# A nanobody against a Bacteroidales PUR family protein

The starting design is a 118-residue nanobody, modelled against the strands of a PUR family DNA/RNA-binding protein from a Bacteroidales bacterium. Every structure and outcome here is a computer prediction, not a laboratory measurement.

Target sequence: MEKREYKDNNEVLSKVLRAGRRTYFFDLKQSKNNEHYLTITESKRRFDEAKGSFYYEKHKIFLHVQDIINFGKELEDVISYVQSQPDIIDAQKQKRDSLQSDSLNFEDL

Starting design: EVQLVESGGGLVQPGGSLRLSCAASGYTNYKLDDGWYRQAPGKGREFVAAIDIDDIRHYADSVKGRFTISRDNSKNTVYLQMNSLRAEDTAVYYCAAFDVDYDDYEYWGQGTQVTVSS

Co-folded model of the target and the binder:
């Protein structure tokens, strides 16, 4: 996991998942009332051909600390289903490992 | 804290070649999305070439086939090989780095002069 050069002053814990042109940030933050919340940020790298510049489309979800455990349990159920379907994992891995640029339907989202 | 330093500019005759380097410092294991831009006297800054962290490359139409962008991650350095130089390539060349980590920071070098004259 690559380390950032700087840190937001209200961050308690930060994790980064790099997945090609998408990067997922998991940031546990502290509000001014000593409450904690998690942000999960999806950052999608884009290139603006007209300007010749990279830009990043970001989407965030916010989870109160009380909801993190339940969110994780629901995600674990989805992970268990995916793992019980080996053709789903093999198909996704093959597409991700191949340099197929012709149809990137997930990448269009 | 990230600093970009360009080098390799100079005077060259039309048809000649130059290789620009952009050395990044202020971090150790960092890959950025990088680009080269240029600004000629009396004009705005224009895009020249870009390379993302996955080594996907983009070029302005005016330099395609003549310029090549590359990167050496072990040296934290991005290069611009400029061949078949023309008078209209005369400009100050800037490298830029785009940080995909939080807040979309941009880093810019101070520039290196390229002059193409007969």
């Amino acid at each position: 996991m690559e380390k950032r050069e700087y840190k937001d002053n209200n961050e308690v814990l930060s994790k980064v998942l790099r997945a090609g042109r998408r990067t997922y940030f998991f940031d546990l933050k502290q509000s001014k009332n000593n409450e904690h919340y998690l942000t999960i940020t999806e950052s999608k790298r884009r290139f603006d051909e007209a300007k010749g510049s990279f830009y990043y489309e970001k989407h965030k979800i916010f989870l109160h600390v009380q909801d993190i455990i339940n969110f994780g349990k629901e995600l674990e159920d989805v992970i268990s289903y995916v793992q019980s379907q080996p053709d789903i994992i093999d198909a996704q891995k093959q597409k991700r490992d191949s340099l197929q640029s012709d149809s990137l339907n997930f990448e269009d989202l | 804290e990230v600093q970009l330093v360009e080098s390799g500019g100079g005077l060259v005759q039309p048809g000649g070649s130059l290789r620009l380097s952009c050395a990044a410092s202020g971090y150790t294991n960092y890959k950025l999305d990088d680009g080269w831009y240029r600004q000629a006297p009396g004009k705005g800054r224009e895009f020249v070439a870009a390379i993302d962290i996955d080594d996907i490359r983009h070029y302005a139409d005016s330099v395609k086939g003549r310029f090549t962008i590359s990167r050496d991650n072990s040296k934290n350095t991005v290069y611009l090989q400029m061949n078949s130089l023309r008078a209209e390539d005369t400009a100050v060349y800037y490298c830029a780095a785009f940080d995909v980590d939080y807040d979309d920071y941009e880093y810019w070098g101070q520039g290196t002069q390229v002059t193409v004259s007969s």

Numbering runs sequentially along each chain, without an antibody scheme. The binder's D33 in CDR1 and D52 and D54 in CDR2 form salt bridges with target R45. Binder F47, A50 and F98 cover an aromatic patch of target F47, F54 and Y56, while CDR3 also reaches target F25, D27 and K58.

Each step makes substitutions in the parent sequence, the best binder so far.

## CDR1 and the CDR3 loop

Is Y30->S + Y102->K + D104->Y harmful or helpful? Harmful, the prediction suggests, so the parent sequence stays. Binder Y102 originally hydrogen-bonds to target D27, binder D104 pairs with target K58, and binder Y30 has no stable partner. Losing those polar links may matter, but the variant cannot be placed reliably.

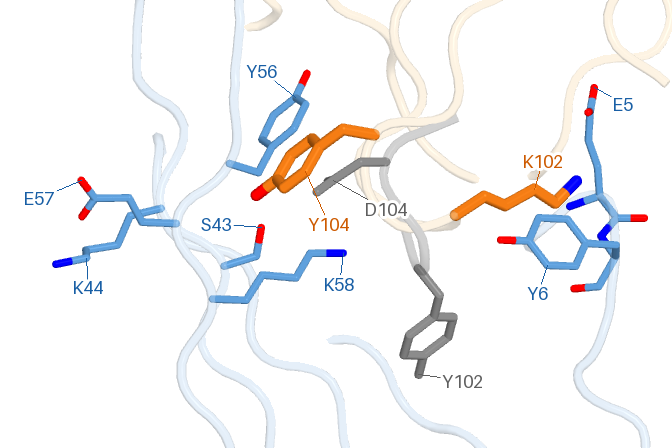
Y102->K + D104->Y overlaid on the parent's pose near target Y56 and K58, with old side chains gray, new ones orange and target residues blue. These views use one predicted model apiece and draw its polar contacts as dashes; the text counts only contacts that most of the models share.

Does D33->K + I51->S + V100->R leave binding unchanged? No, predicted binding drops sharply, and the variant is set aside. In the parent sequence, D33 pairs with target R45, I51 grazes target F54 and V100 rests on target Y56. No dependable pose emerges, plausibly because lysine brings positive charge beside an arginine.

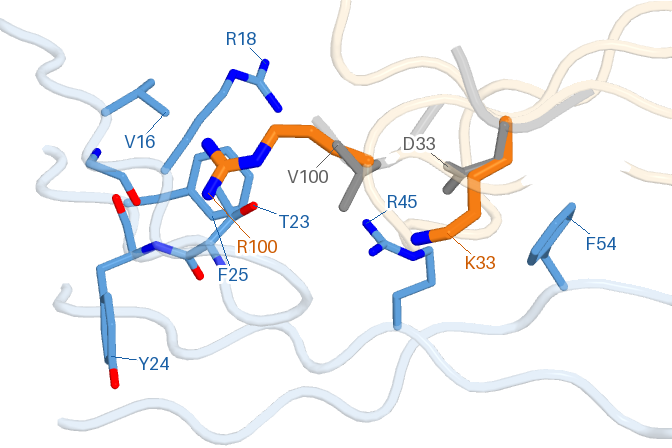
V100->R + D33->K overlaid on the parent's pose, with target R18, F25, R45 and F54.

True or false: K31->D + L32->Y + D101->G binds about as well as the parent sequence? False; it is predicted to bind better and becomes the parent sequence. Binder position 101 trades packing on target F25 for a backbone hydrogen bond to target K58, perhaps helped by glycine's flexibility. Binder D31 brushes the oppositely charged target R18, whereas the lysine had no steady partner. Binder position 32 stays unengaged.

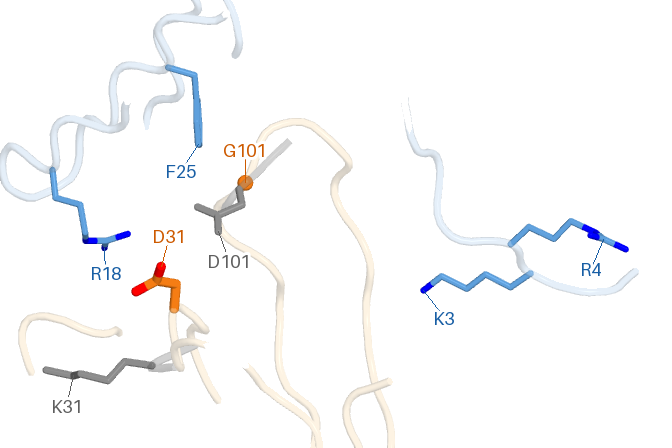
D101->G + K31->D, with target R18 and F25.

What does D34->H + I53->T + V100->P do to affinity? It raises predicted affinity, and these substitutions carry forward. Binder T53 hydrogen-bonds to target R45, which isoleucine only skimmed. Binder P100 still rests on target Y56 and adds a backbone hydrogen bond to target S43, possibly steadying the loop. Binder position 34 remains marginal. Elsewhere, binder Y30 settles on target V16 and F25, while binder D104 loses target K58.

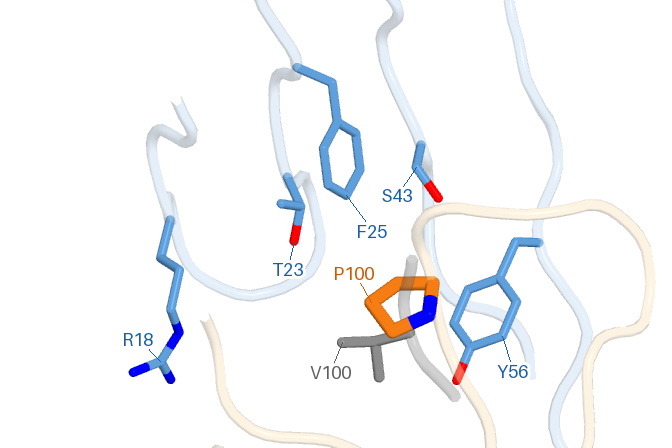
V100->P, with target F25, S43 and Y56.

Would I56->G + Y102->K + Y105->K be worth keeping? Not especially; predicted binding barely changes, and the parent sequence stands. The pose shifts, binder position 102 loses its backbone hydrogen bond to target K58, and binder position 105 leaves target K3 and E5, suggesting these contacts are dispensable. Binder position 56 has no regular partner either way.

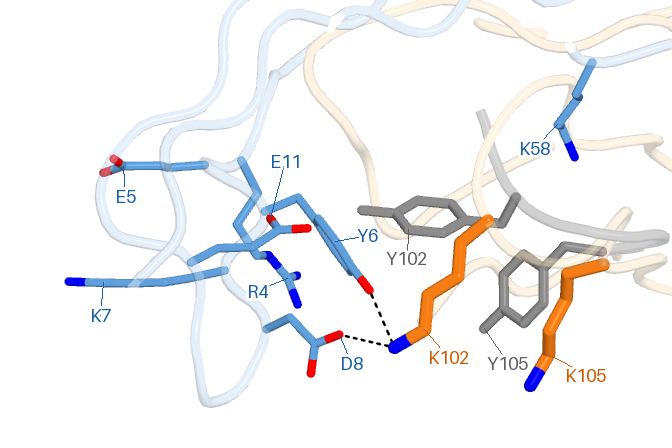
Y102->K + Y105->K, with target E5, Y6 and K58.

## The R45 patch and the rim around it

How would binding shift with D33->K + D52->S + G101->D? It is expected to weaken greatly, so nothing is kept. The substitutions remove acids that pair with target R45, along with a glycine lying lightly against target F25 and K58. The variant has no trustworthy pose; lost charge pairing is a likely cause.

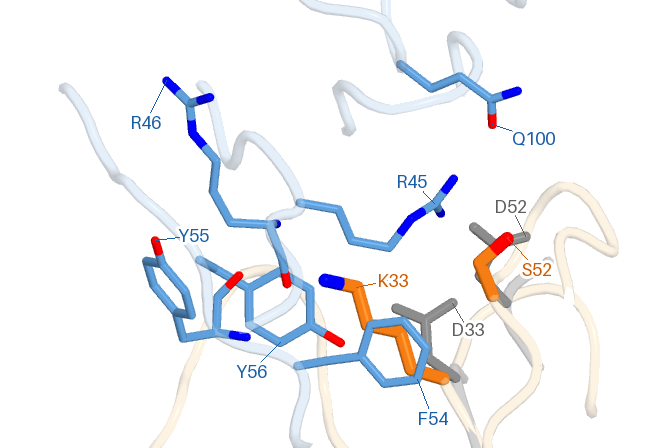
D33->K + D52->S overlaid on the parent's pose, with target R45, F54 and Y56.

Is Y102->W + Y105->D + E106->D harmful or helpful? Neither, as modelled, so the parent sequence remains. Binder W102 keeps the backbone bond to target K58 and adds packing on target E5 and Y6. Binder D105 gives up tyrosine's packing on target K3 and E5, and binder D106 loses a faint touch on target E2. Gains and losses may cancel.

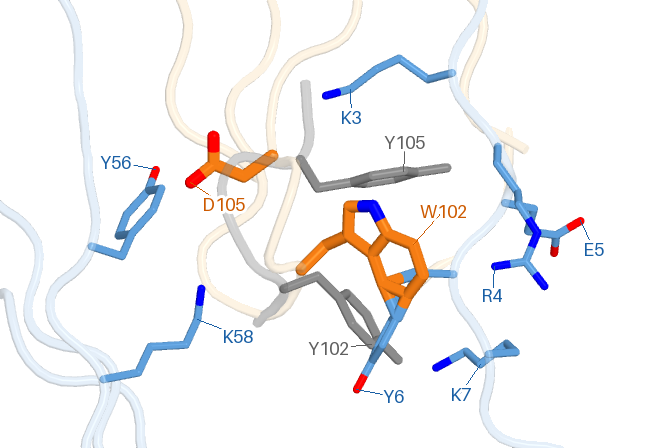
Y102->W + Y105->D, with target K3, E5, Y6 and K58.

Does D33->E + D99->F + Y102->R leave binding unchanged? Yes, predicted binding is about the same, and the variant is not adopted. Binder E33 preserves the salt bridge to target R45, suggesting that a longer acid fits. Binder F99 gains packing on target R18, and binder R102 swaps a backbone bond with target K58 for a salt bridge with target D27. Against this, binder Y30 and D31 lose contacts.

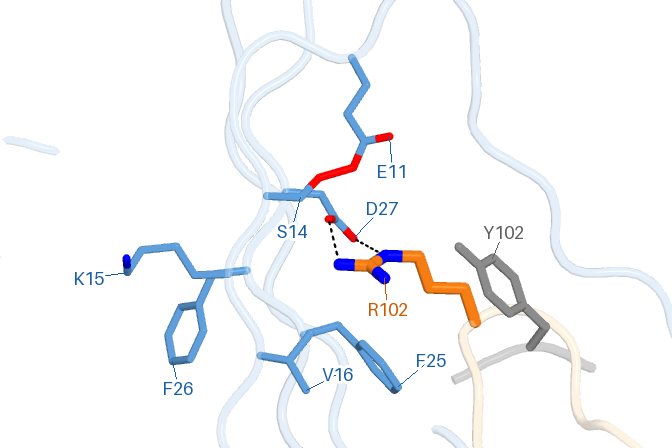
Y102->R, with target F25 and D27.

True or false: A50->L + D52->S + D103->P binds about as well as the parent sequence? False; it is predicted to bind far worse and is dropped. Binder A50 normally tucks against target F47 and F54, where leucine may be too bulky. The salt bridges from binder D52 to target R45 and binder D103 to target K58 also become impossible. Without a credible pose, the cause stays uncertain.

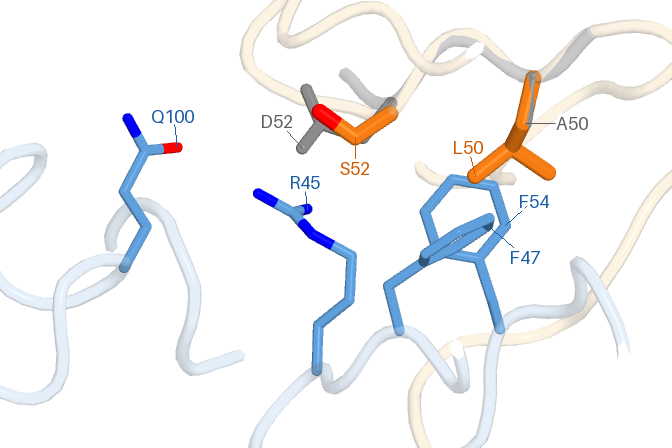
A50->L + D52->S overlaid on the parent's pose, with target R45, F47 and F54.

What does D33->W + I51->T + D99->E do to affinity? It greatly reduces predicted affinity, so the parent sequence holds. Binder I51 and D99 only graze the target, which points suspicion at a bulky, neutral ring replacing the acid beside target R45. The new contacts cannot be assigned reliably.

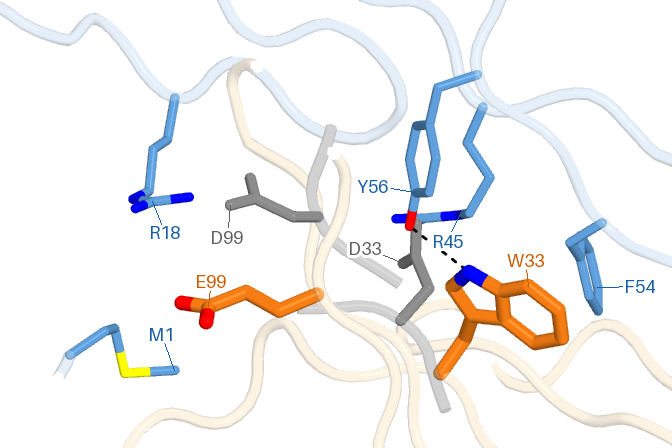
D33->W + D99->E, with target R18, R45, F54 and Y56.

Would D33->F + D103->N + Y107->D be worth keeping? No, computed binding declines steeply, with no convincing pose. Binder Y107 has no stable contact to lose, but the other substitutions remove charges facing target R45 and K58. An aromatic ring again seems a poor replacement for binder D33, despite its aromatic neighbours on the target.

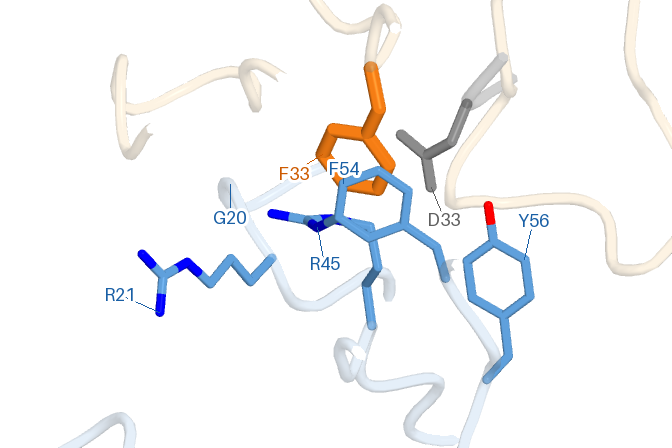
D33->F, with target R45, F54 and Y56.

## Across the target's strands

How would binding shift with Y30->S + H58->R? It is predicted to stay about level, leaving the parent sequence in place. Binder R58 keeps histidine's packing on target F47 and adds a salt bridge to target E49. The small binder S30 loses tyrosine's contacts with target V16, R18 and F25, perhaps offsetting that gain.

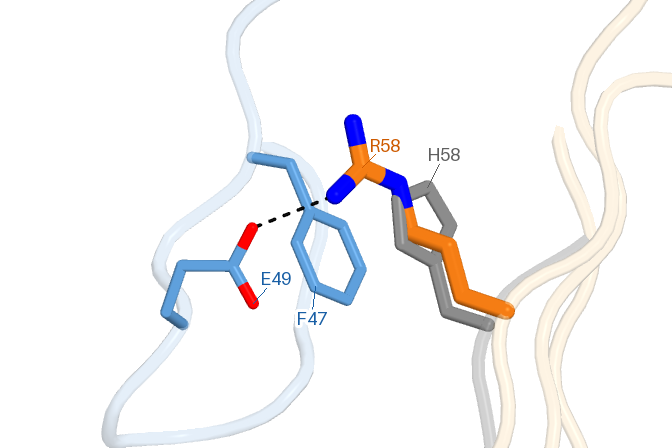
H58->R, with target F47 and E49.

Is Y102->K + D104->P harmful or helpful? Helpful, by prediction, and it becomes the parent sequence. Local contacts do not explain why: binder position 102 keeps its backbone bond to target K58, and position 104 remains unengaged. Proline may reshape the loop, since binder Y105 now lies against target Y55 and Y56. Binder D103 also leaves the like-charged target E5, though it loses its bonds there and to target K58.

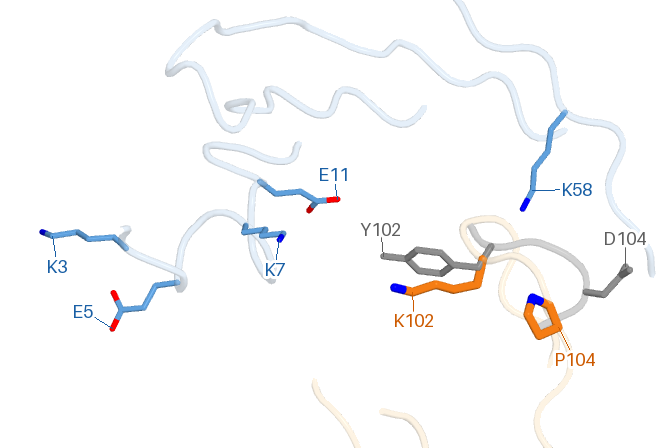
Y102->K + D104->P, with target E5 and K58.

Does Y30->F + D52->E + G101->S leave binding unchanged? No, predicted binding falls a long way, and the variant is discarded. Binder E52 retains the contacts with target R45 and F54, binder position 30 moves from target V16 and F25 to R18, and binder S101 sits closer against target F25. These contacts do not account for so large a loss.

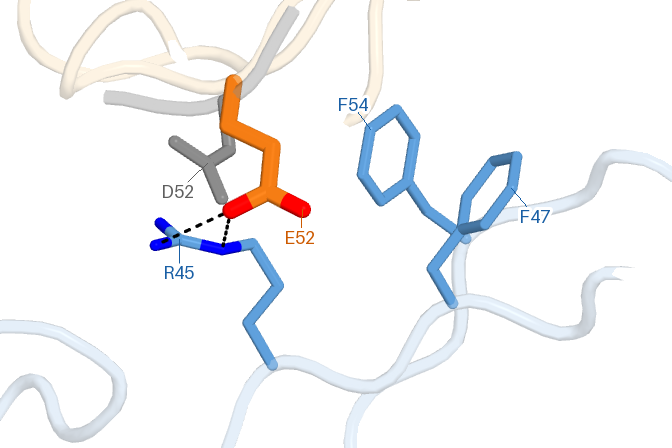
D52->E, with target R45, F47 and F54.

True or false: N29->A + D33->N binds about as well as the parent sequence? False; its modelled binding is far worse, and it is not kept. Binder N33 still meets target F54 and Y56 but cannot form the salt bridge with target R45. The pose shifts, costing binder Y30 its packing and binder F98 its backbone bond. Since binder N29 only brushed target V16, the missing charge is the likelier cause.

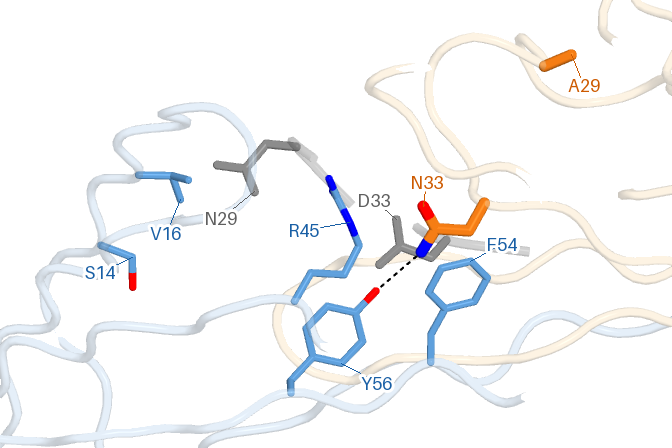
D33->N + N29->A, with target V16, R45, F54 and Y56.

What does D31->W + F98->W + Y105->I do to affinity? It lowers predicted affinity sharply, so the parent sequence stays. Binder W31 forfeits the salt bridge to target R18. Binder W98 still covers target F54 and Y56 but lacks the backbone bond to the latter, and binder I105 loses tyrosine's packing on target Y55 and Y56. Any of these could contribute.

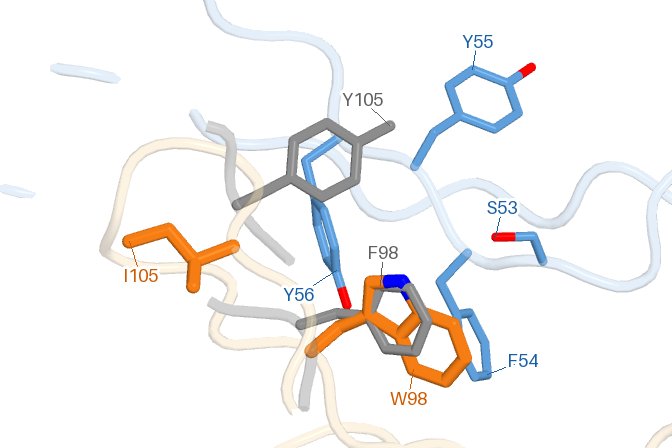
F98->W + Y105->I, with target F54, Y55 and Y56.

## The whole interface

The best design carries K31->D + L32->Y + D34->H + I53->T + V100->P + D101->G + Y102->K + D104->P. It is predicted to bind far better than the start, with moderate confidence in the modelled interface. The substitutions arrive in groups, so none earns credit alone.

Final design: EVQLVESGGGLVQPGGSLRLSCAASGYTNYDYDHGWYRQAPGKGREFVAAIDTDDIRHYADSVKGRFTISRDNSKNTVYLQMNSLRAEDTAVYYCAAFDPGKDPYEYWGQGTQVTVSS

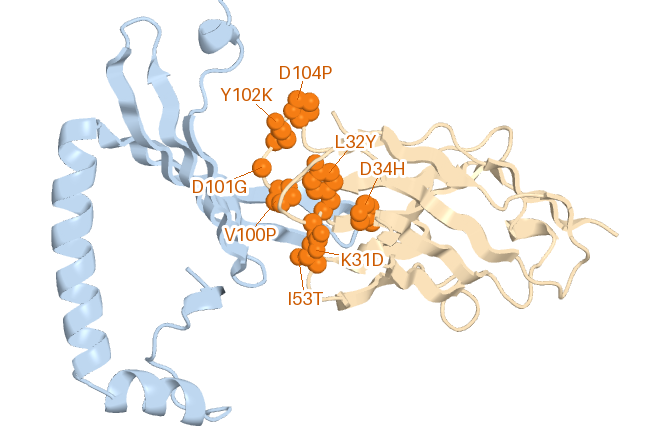
The final complex, with the target pale blue, the binder pale orange and side chains that differ from the start as orange spheres.

Above all, the predictions favor negative charge around target R45, supplied by binder D33, D52 and D54, with a hydrogen bond from binder T53. Glutamate appears tolerated at binder position 33, but every variant with a neutral or basic residue there fares far worse. So does every variant that replaces binder D52, even with glutamate.

Against the target's aromatic patch, the favored binder has a small A50, aromatic F47, F98 and Y105, and a CDR3 containing proline and glycine whose backbone bonds to target S43, Y56 and K58. Binder Y30 covers target V16 and F25, and the acidic binder D31 meets target R18. Binder positions 58 and 102 seem more permissive. The predictions argue against stripping the acids around target R45 and, more tentatively, against adding bulk at binder positions 31, 50 and 98.